# Variants of a minibinder against an ArsR family regulator

The target was an ArsR family DNA-binding transcriptional regulator from Alphaproteobacteria.

Target sequence: MTPVLFGSTLKQMLQYQAKPLDLAFQALSDPGRRAMVERLCLGSASVSELAKPLPMTLSAVVQHLKVLEEAGLVKSEKIGRVRTCSLELKAMRQVEGWIAERKCFWEQQYDQLEAYLAQTAPEEDK

Starting minibinder: SEEAQFNKTSSTFISIINGHDKMIKKLKKAIKDVKEELKNPDLSDKKRKKKEKILKLNKMLLKMYKRSKGAFQELHLDYIVWYIQSQ

Predicted complex (target, then binder):
């Protein structure tokens, strides 16, 4: 159940949901971070494997990974001495699920507004 | 498939944005119509007060729908960018 239906104003609904999406899109505003996500769509990679085809230093890759992890788009795991990175697909699935639920809610709102506008329309016959 | 899910999700965003546009157009017309009615000097005080309340509510609704449309447009663009980057 989305919390949007519990007496929320439209402003509160939009504010409630913006935070995790803001982080994700902020993280993807950089072309280097987008290139890293594209590589990870093909499968997990070590930090060095990610850095190898990119026109950036290993240090820059590490900094970008921190941003991607904080945004919930990437996860990493240290196995022995190797840090392996992969996509966190749950973030994308959350957006997909959320918007599907919003369609039904808004269809109801459109119907209610149309009824209200019909009820309050001018009665003048010309 | 991942492409099929993207198309379904993007179509849902578009459906909501188009629905908002339809309502915004209706609200703008309703506001225009009520403003025209309020120009009639022969309206009773009771009818004038009722129409003024309708006008105020319709303006509030218009503002809310415009803000909501903008938010859905922004979220849709962000989702498209994410999908493109994941390819």
């Amino acid at each position: 159940m989305t919390p949007v239906l519990f007496g929320s104003t439209l402003k509160q609904m939009l504010q409630y949901q913006a935070k995790p999406l803001d982080l994700a899109f902020q993280a993807l505003s950089d072309p280097g971070r987008r290139a890293m996500v594209e590589r990870l769509c093909l499968g997990s990679a070590s930090v060095s494997e990610l850095a190898k085809p990119l026109p950036m230093t290993l240090s820059a890759v590490v900094q970008h990974l921190k941003v991607l992890e904080e945004a919930g788009l990437v996860k990493s795991e240290k196995i022995g001495r190797v840090r392996t990175c992969s996509l966190e697909l749950k973030a994308m699935r959350q957006v997909e699920g959320w918007i599907a639920e919003r369609k039904c809610f808004w269809e109801q709102q459109y119907d209610q507004l149309e009824a209200y506008l019909a009820q309050t329309a001018p009665e003048e016959d010309k | 498939s991942e492409e099929a899910q993207f198309n379904k999700t993007s179509s849902t965003f578009i459906s909501i944005i188009n629905g908002h546009d339809k309502m915004i157009k209706k609200l703008k017309k309703a506001i225009k119509d009520v403003k025209e009615e309020l120009k009639n000097p022969d309206l009773s005080d009771k009818k004038r007060k009722k129409k003024e309340k309708i006008l105020k509510l319709n303006k509030m609704l218009l503002k809310m729908y415009k803000r909501s449309k903008g938010a859905f447009q922004e979220l849709h663009l962000d989702y498209i960018v994410w999908y493109i980057q994941s390819q």

Every structure and effect described here was computed by a predictive model rather than measured.

Mutant 1. Y65I replaced a tyrosine in the binder's second helix that lay against the target's W106, Y110 and L113. The modelled interface deteriorated, and the starting design remained the parent sequence. I65 only grazed target L10 and L113, the binder shifted, and its H20 lost a hydrogen bond to target Y110. Isoleucine was probably too short to cover this aromatic patch.

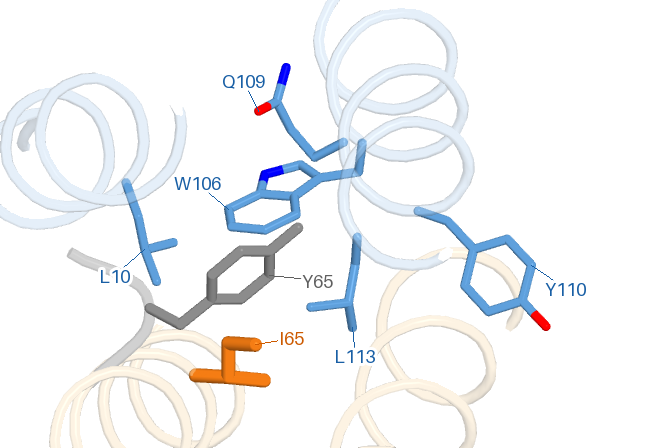
Y65I near target W106, Y110 and L113, with the old side chain gray, the new one orange and target residues blue. Dashes in these pictures mark polar contacts in a single prediction; some don't hold up in repeat predictions, and the text doesn't count them.

Mutant 2. L57Y and N58Y changed two neighbours that touched the target's Y116, with N58 also hydrogen bonding to it. Predicted binding was about the same, and neither mutation was kept. In a shifted pose, both tyrosines met target Y116, while Y58 also reached L117 and hydrogen bonded to T120. These gains may only have offset the lost bond.

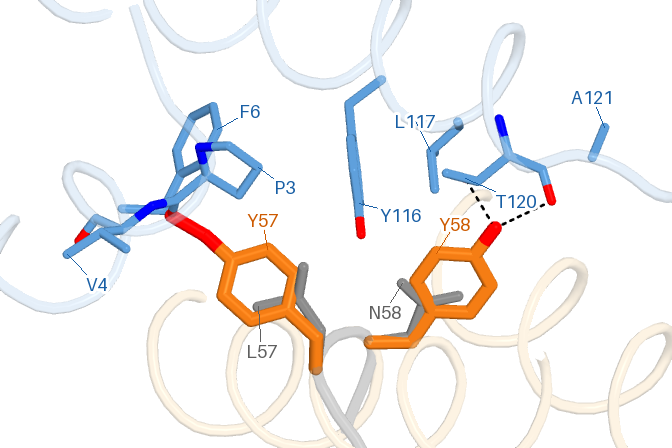
L57Y and N58Y near target Y116, L117 and T120, with the old binder laid onto the new pose.

Mutant 3. E2F and Q5M altered the start of the first helix, where E2 brushed the target's R93 and Q5 rested on its E96. The modelled interface improved, making this the parent sequence. The binder moved, placing F2 on target L89 and M5 on M92, which binder Y79 no longer covered. Nonpolar side chains plausibly suited that surface, though neither mutation was tested alone.

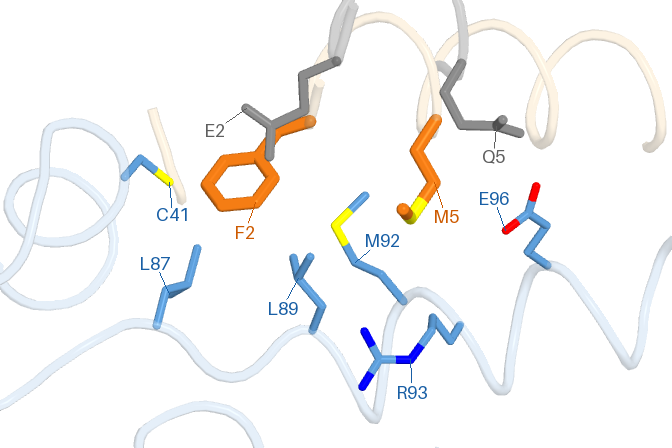
E2F and Q5M beside target L89, M92, R93 and E96.

Mutant 4. T12F, M60I and S86F came together. T12 had touched the target's I99 and K103, M60 had no consistent partner, and S86 skimmed target C41. By the model, this mutant was less likely to bind, and it was dropped. F12 added target W98 and R102, while I60 and F86 offered little. In the altered pose, binder F13 and I16 both lost target I99, suggesting that the new ring crowded its neighbours.

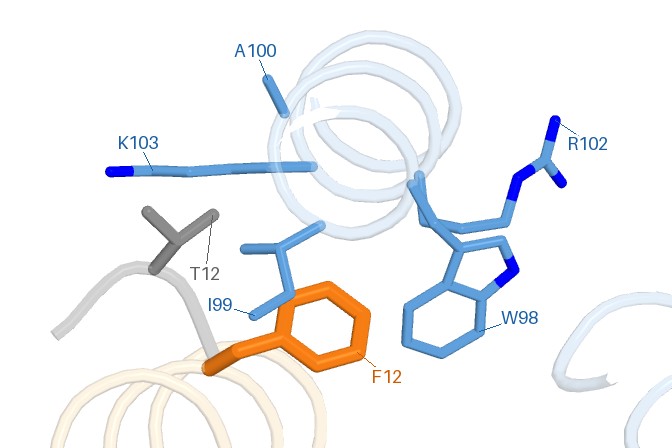
T12F among target W98, I99, R102 and K103.

Mutant 5. Q85K replaced a glutamine near the binder's C terminus that leaned on the target's R34. The prediction hardly moved, so the parent sequence stayed. K85 made only glancing contact with that arginine, which suggests the original interaction mattered little.

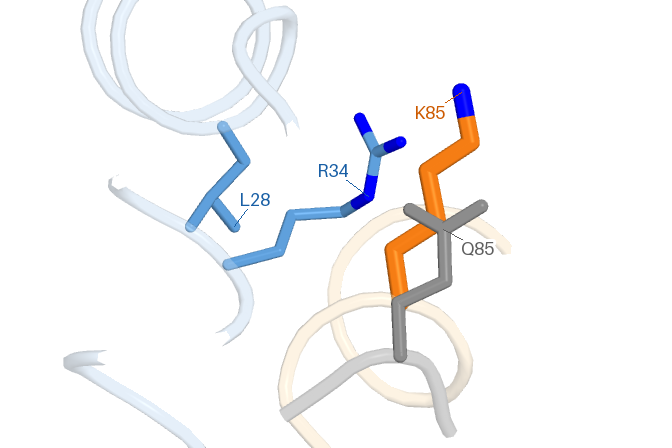
Q85K near target L28 and R34.

Mutant 6. I54R, F72L and S86N spanned the second helix. I54 had touched target T120, F72 sat among target W98, I99, R102 and W106, and S86 brushed target C41. The modelled interface deteriorated, and the set was discarded. R54 hydrogen bonded to the target backbone at T120, but L72 scarcely reached I99 and N86 only grazed L28. Losing the ring at 72 was the likeliest cause, though it was not isolated.

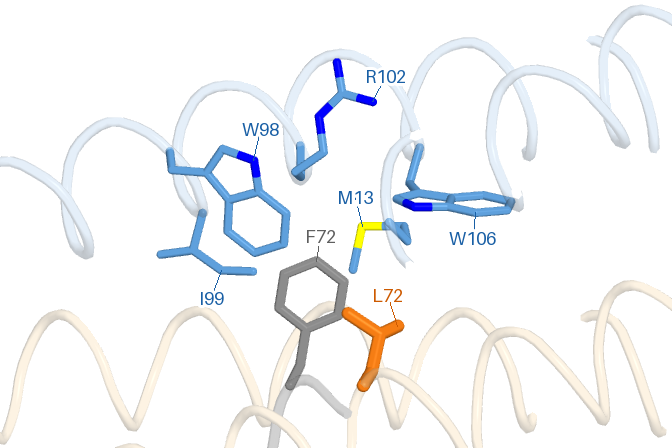
F72L beside target W98, I99, R102 and W106.

Mutant 7. F2E and M5Q restored two starting residues, alongside L57K. The outgoing side chains had touched the target's L89, M92 and Y116, respectively. Binding became less likely by the model, and the parent sequence stood. In a shifted pose, E2 formed a salt bridge with target R93, Q5 returned to E96, and K57 stayed on Y116. This fitted a preference for the nonpolar pair, although the lysine may have contributed.

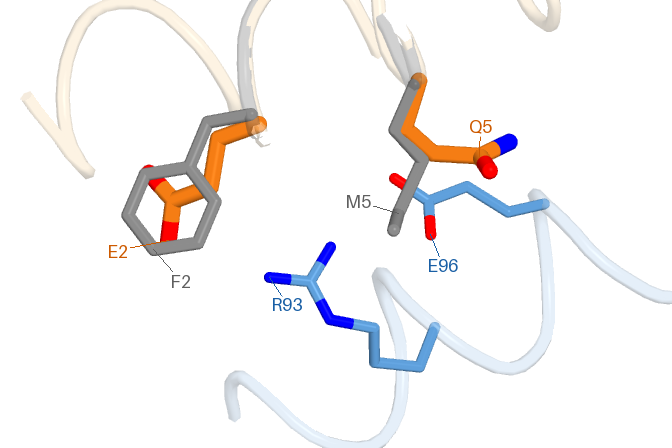
F2E and M5Q near target R93 and E96, with the old binder laid onto the new pose.

Mutant 8. R67N, F72Y and D78M all lay in the second helix. R67 had no lasting contact, F72 occupied the target's W98, I99, R102 and W106 cluster, and D78 just reached target F25. The modelled interface improved greatly, and this became the parent sequence. As the binder repositioned, N67 met target S29 and hydrogen bonded to R34. Y72 added target F25 and a hydrogen bond to W106. M78 settled among target V37, L73, L87, L89 and M92. Methionine should suit that hydrophobic pocket far better than a charged aspartate, but this mutant could not apportion the credit.

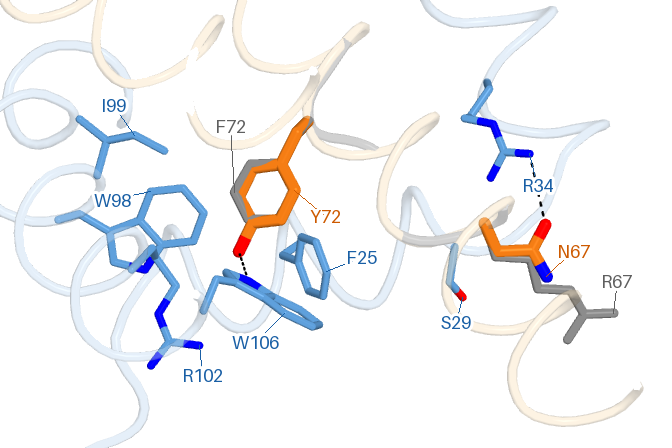
R67N and F72Y near target F25, S29, R34 and W106, with the old binder laid onto the new pose.

Mutant 9. D33A and E74F removed two acids. D33 had touched target P122, while E74 lay against target R34 and the like-charged E38. The modelled interface was essentially unchanged, and neither mutation was retained. A33 kept its contact and F74 spread over target L28, R34, V37 and E38, while binder S68 lost target W106. Any relief of charge repulsion was apparently small or offset.

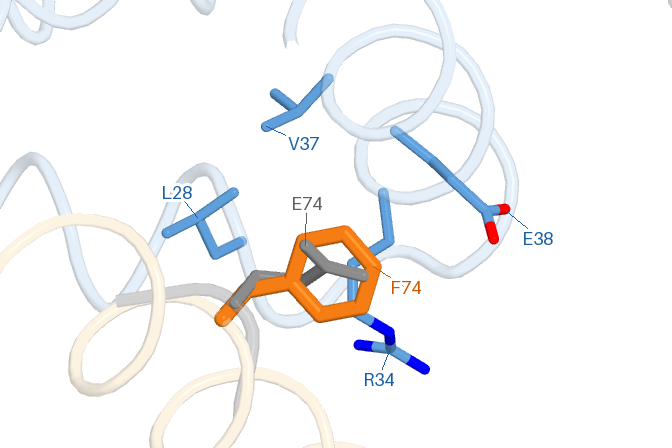
E74F against target L28, R34, V37 and E38.

Mutant 10. E74T changed only that glutamate beside the target's R34 and E38. The model rated this mutant more likely to bind, and it became the parent sequence. T74 touched target L28, R34 and V37 and hydrogen bonded to E38, which binder L77 now reached too. Since the phenylalanine mutant had also removed the charge, threonine's small size and hydroxyl probably mattered.

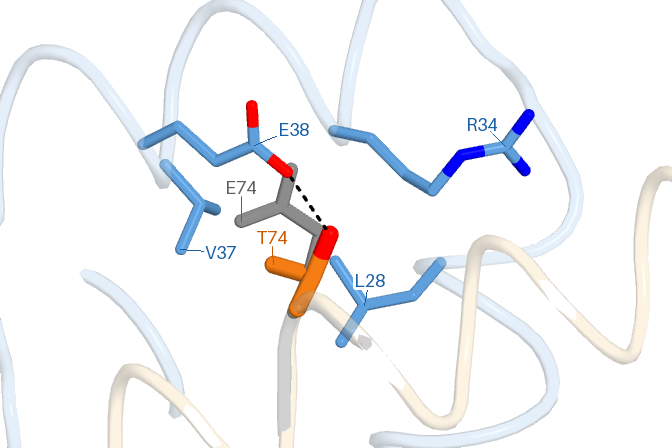
E74T against target L28, R34, V37 and E38.

Mutant 11. K69M and Y72F changed a lysine with no regular partner and the tyrosine that contacted target F25, W98, I99, R102 and W106. Predicted binding held level, leaving the parent sequence in place. M69 found no partner either. F72 lost target R102 and the hydrogen bond to W106, but its remaining packing seemed sufficient.

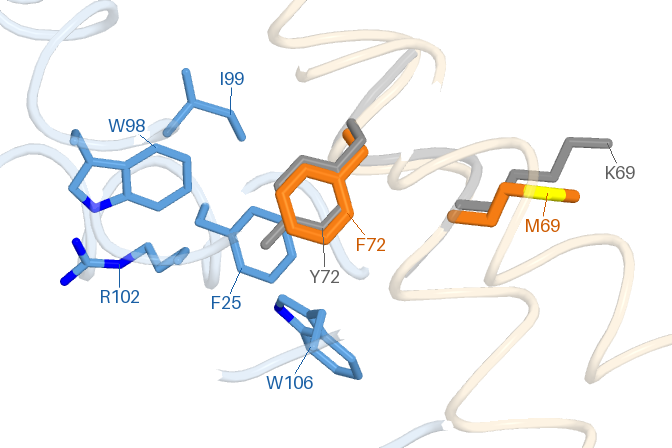
K69M and Y72F, shown with target F25, W98, I99 and W106.

Mutant 12. A71R and L75P replaced two residues resting on the target's F25 and L28, with L75 also touching its W98. The modelled interface deteriorated sharply, and both were dropped. R71 merely skimmed target L14 and Y16, P75 had no stable contact, and the displaced binder lost interactions along both helices. Proline probably disrupted the helix, and arginine may have fitted the nonpolar patch poorly.

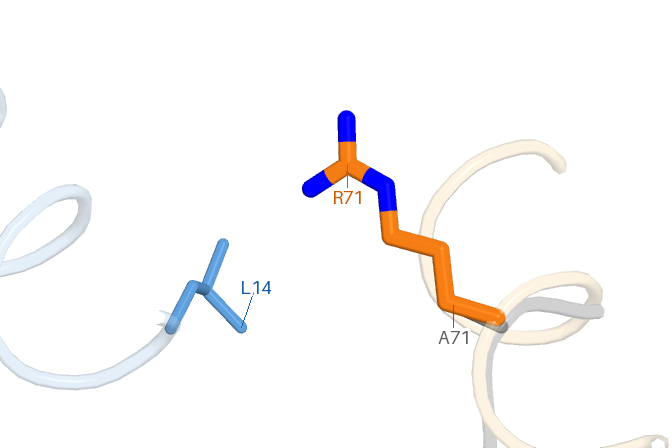
A71R near target L14, with the old binder laid onto the new pose.

Mutant 13. M23Q replaced a first-helix methionine lying against the target's Y110, L113 and E114. The model saw little difference, and methionine stayed. Q23 kept those partners and hydrogen bonded to target E114, while binder K22 lost its salt bridge there. One polar interaction may simply have replaced another.

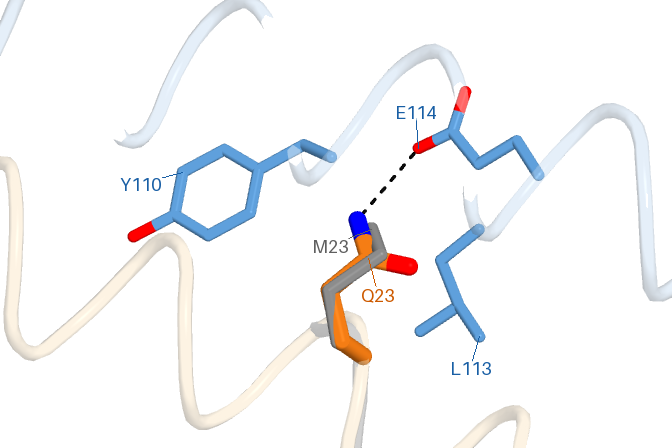
M23Q beside target Y110, L113 and E114.

Mutant 14. Y72F, now alone, removed the hydroxyl from the ring that hydrogen bonded to target W106. This mutant was about as likely to bind, by the model, and was not adopted. F72 still contacted target F25, W98, I99 and W106. The hydroxyl thus seemed dispensable, pointing to R67N, D78M or both as the source of mutant 8's gain.

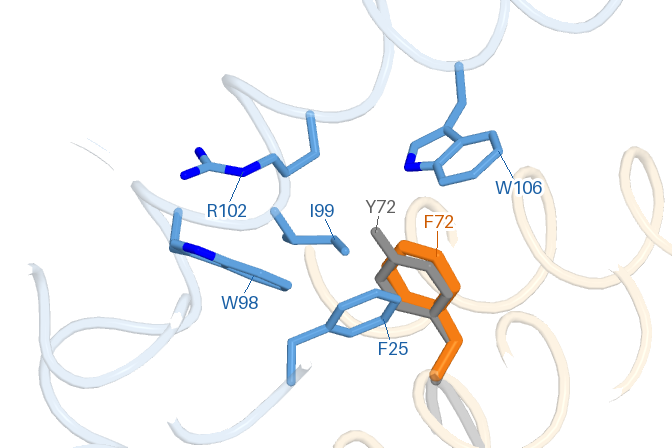
Y72F among target F25, W98, I99, R102 and W106.

Mutant 15. A71M enlarged the alanine facing the target's F25 and L28. The modelled interface held steady, so the parent sequence was retained. M71 extended to target S29 and R34, but binder N67 rearranged its contacts and L75 lost target F25. There appeared to be room for a flexible side chain, at some cost to its neighbours.

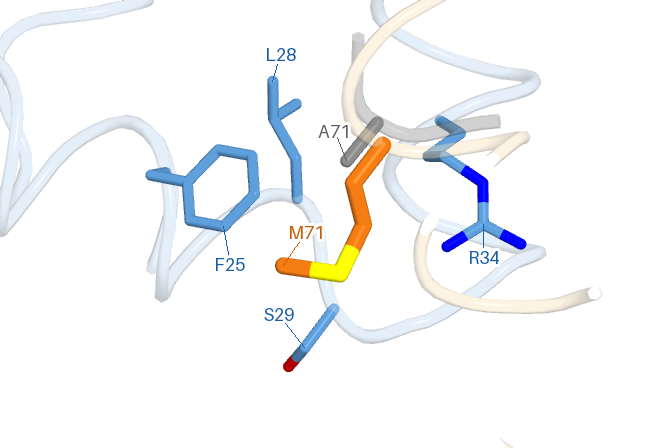
A71M beside target F25, L28, S29 and R34.

Mutant 16. M5R, I16Q and W82D replaced three hydrophobic residues. On the target, M5 had touched E96; I16 had covered I99, R102, K103 and W106; and W82 had met L89, M92 and R93. The model judged binding far less likely, and none was kept. R5 gained a salt bridge with target E96, but Q16 retained only a backbone hydrogen bond to Y110, and D82 lost R93. Lost packing at 16 and a charge against nonpolar residues at 82 were both plausible causes.

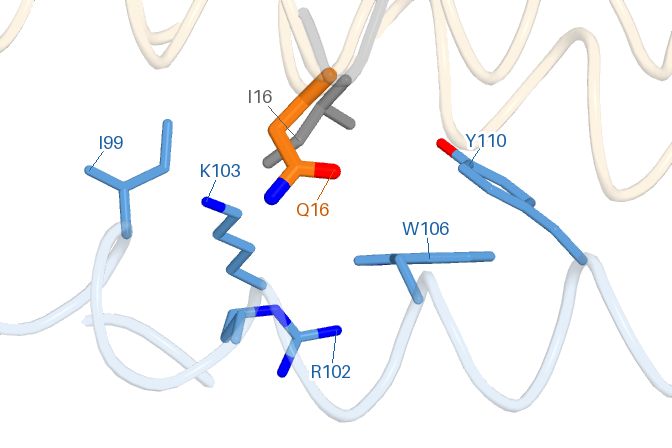
I16Q near target I99, R102, K103, W106 and Y110.

Mutant 17. T9Y and A71D changed a threonine touching target E96 and the alanine on target F25 and L28. The modelled interface deteriorated, and the pair was set aside. Y9 added target I99, while binder Y79 lost its packing and hydrogen bond with E96. D71 kept alanine's nonpolar partners. Burying that acid could have been costly, as could the extra bulk at 9.

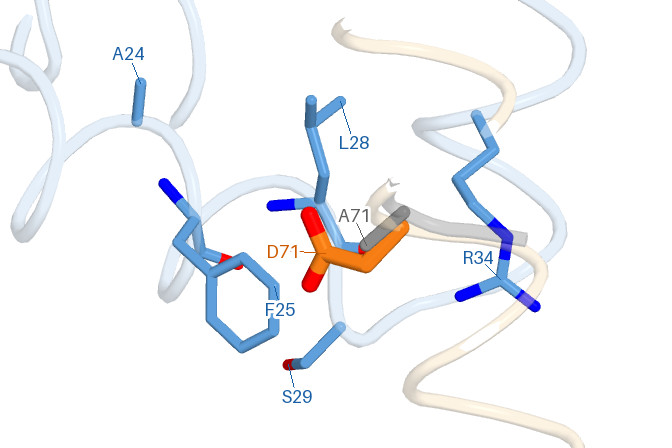
A71D beside target F25, L28, S29 and R34.

Mutant 18. L77I and V81L altered two second-helix residues on the target's C41, with L77 also reaching its E38. Predicted binding stayed much the same, and the parent sequence was kept. Both new residues touched target C41, though I77 lost E38. This patch seemed tolerant of modest changes in hydrophobic shape.

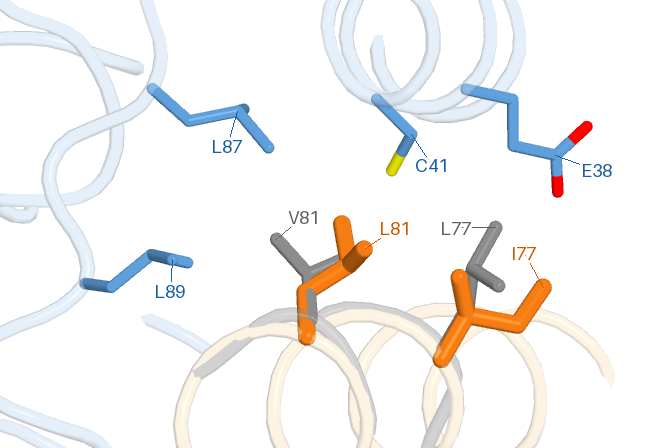
L77I and V81L near target E38, C41, L87 and L89.

The best design was mutant 10, which carried E2F, Q5M, R67N, F72Y, E74T and D78M. Its interface was confidently predicted, and by the model it was far more likely to bind than the start.

Final sequence: SFEAMFNKTSSTFISIINGHDKMIKKLKKAIKDVKEELKNPDLSDKKRKKKEKILKLNKMLLKMYKNSKGAYQTLHLMYIVWYIQSQ

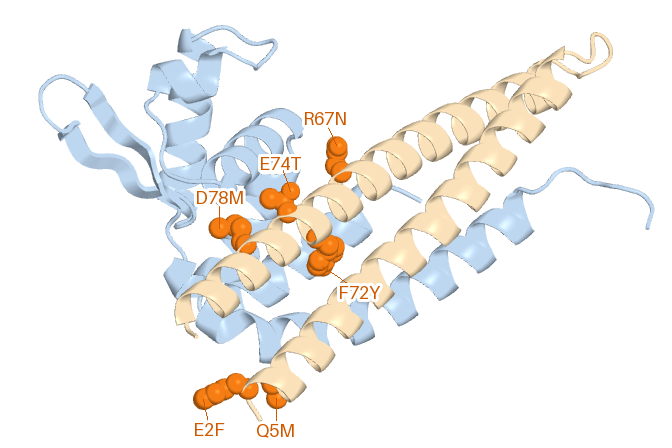
The final complex, with the target pale blue, the binder pale orange and side chains that differ from the start as orange spheres.

The predictions favored a long, largely hydrophobic face across both binder helices. Along the target helix bearing W98, I99, W106 and Y110, that meant a nonpolar residue at binder position 16 and aromatic rings at 65 and 72, with phenylalanine or tyrosine serving at 72. They also favored N67 near target R34 together with M78 in the pocket around target V37, L73 and M92, and a small hydrogen-bonding residue at 74 opposite target E38. Binder F2 and M5 helped as a pair, although their initial contacts did not persist.

Against target F25 and L28, the predictions accepted alanine or methionine at binder position 71, alongside leucine at 75. They disfavored replacing the rings at 65 or 72 with smaller aliphatic side chains, charge at 71 or 82, proline at 75, a polar residue at 16 and bulky rings at 9 or 12. Apart from position 65, those cautions came from combined mutations, so each remains an inference.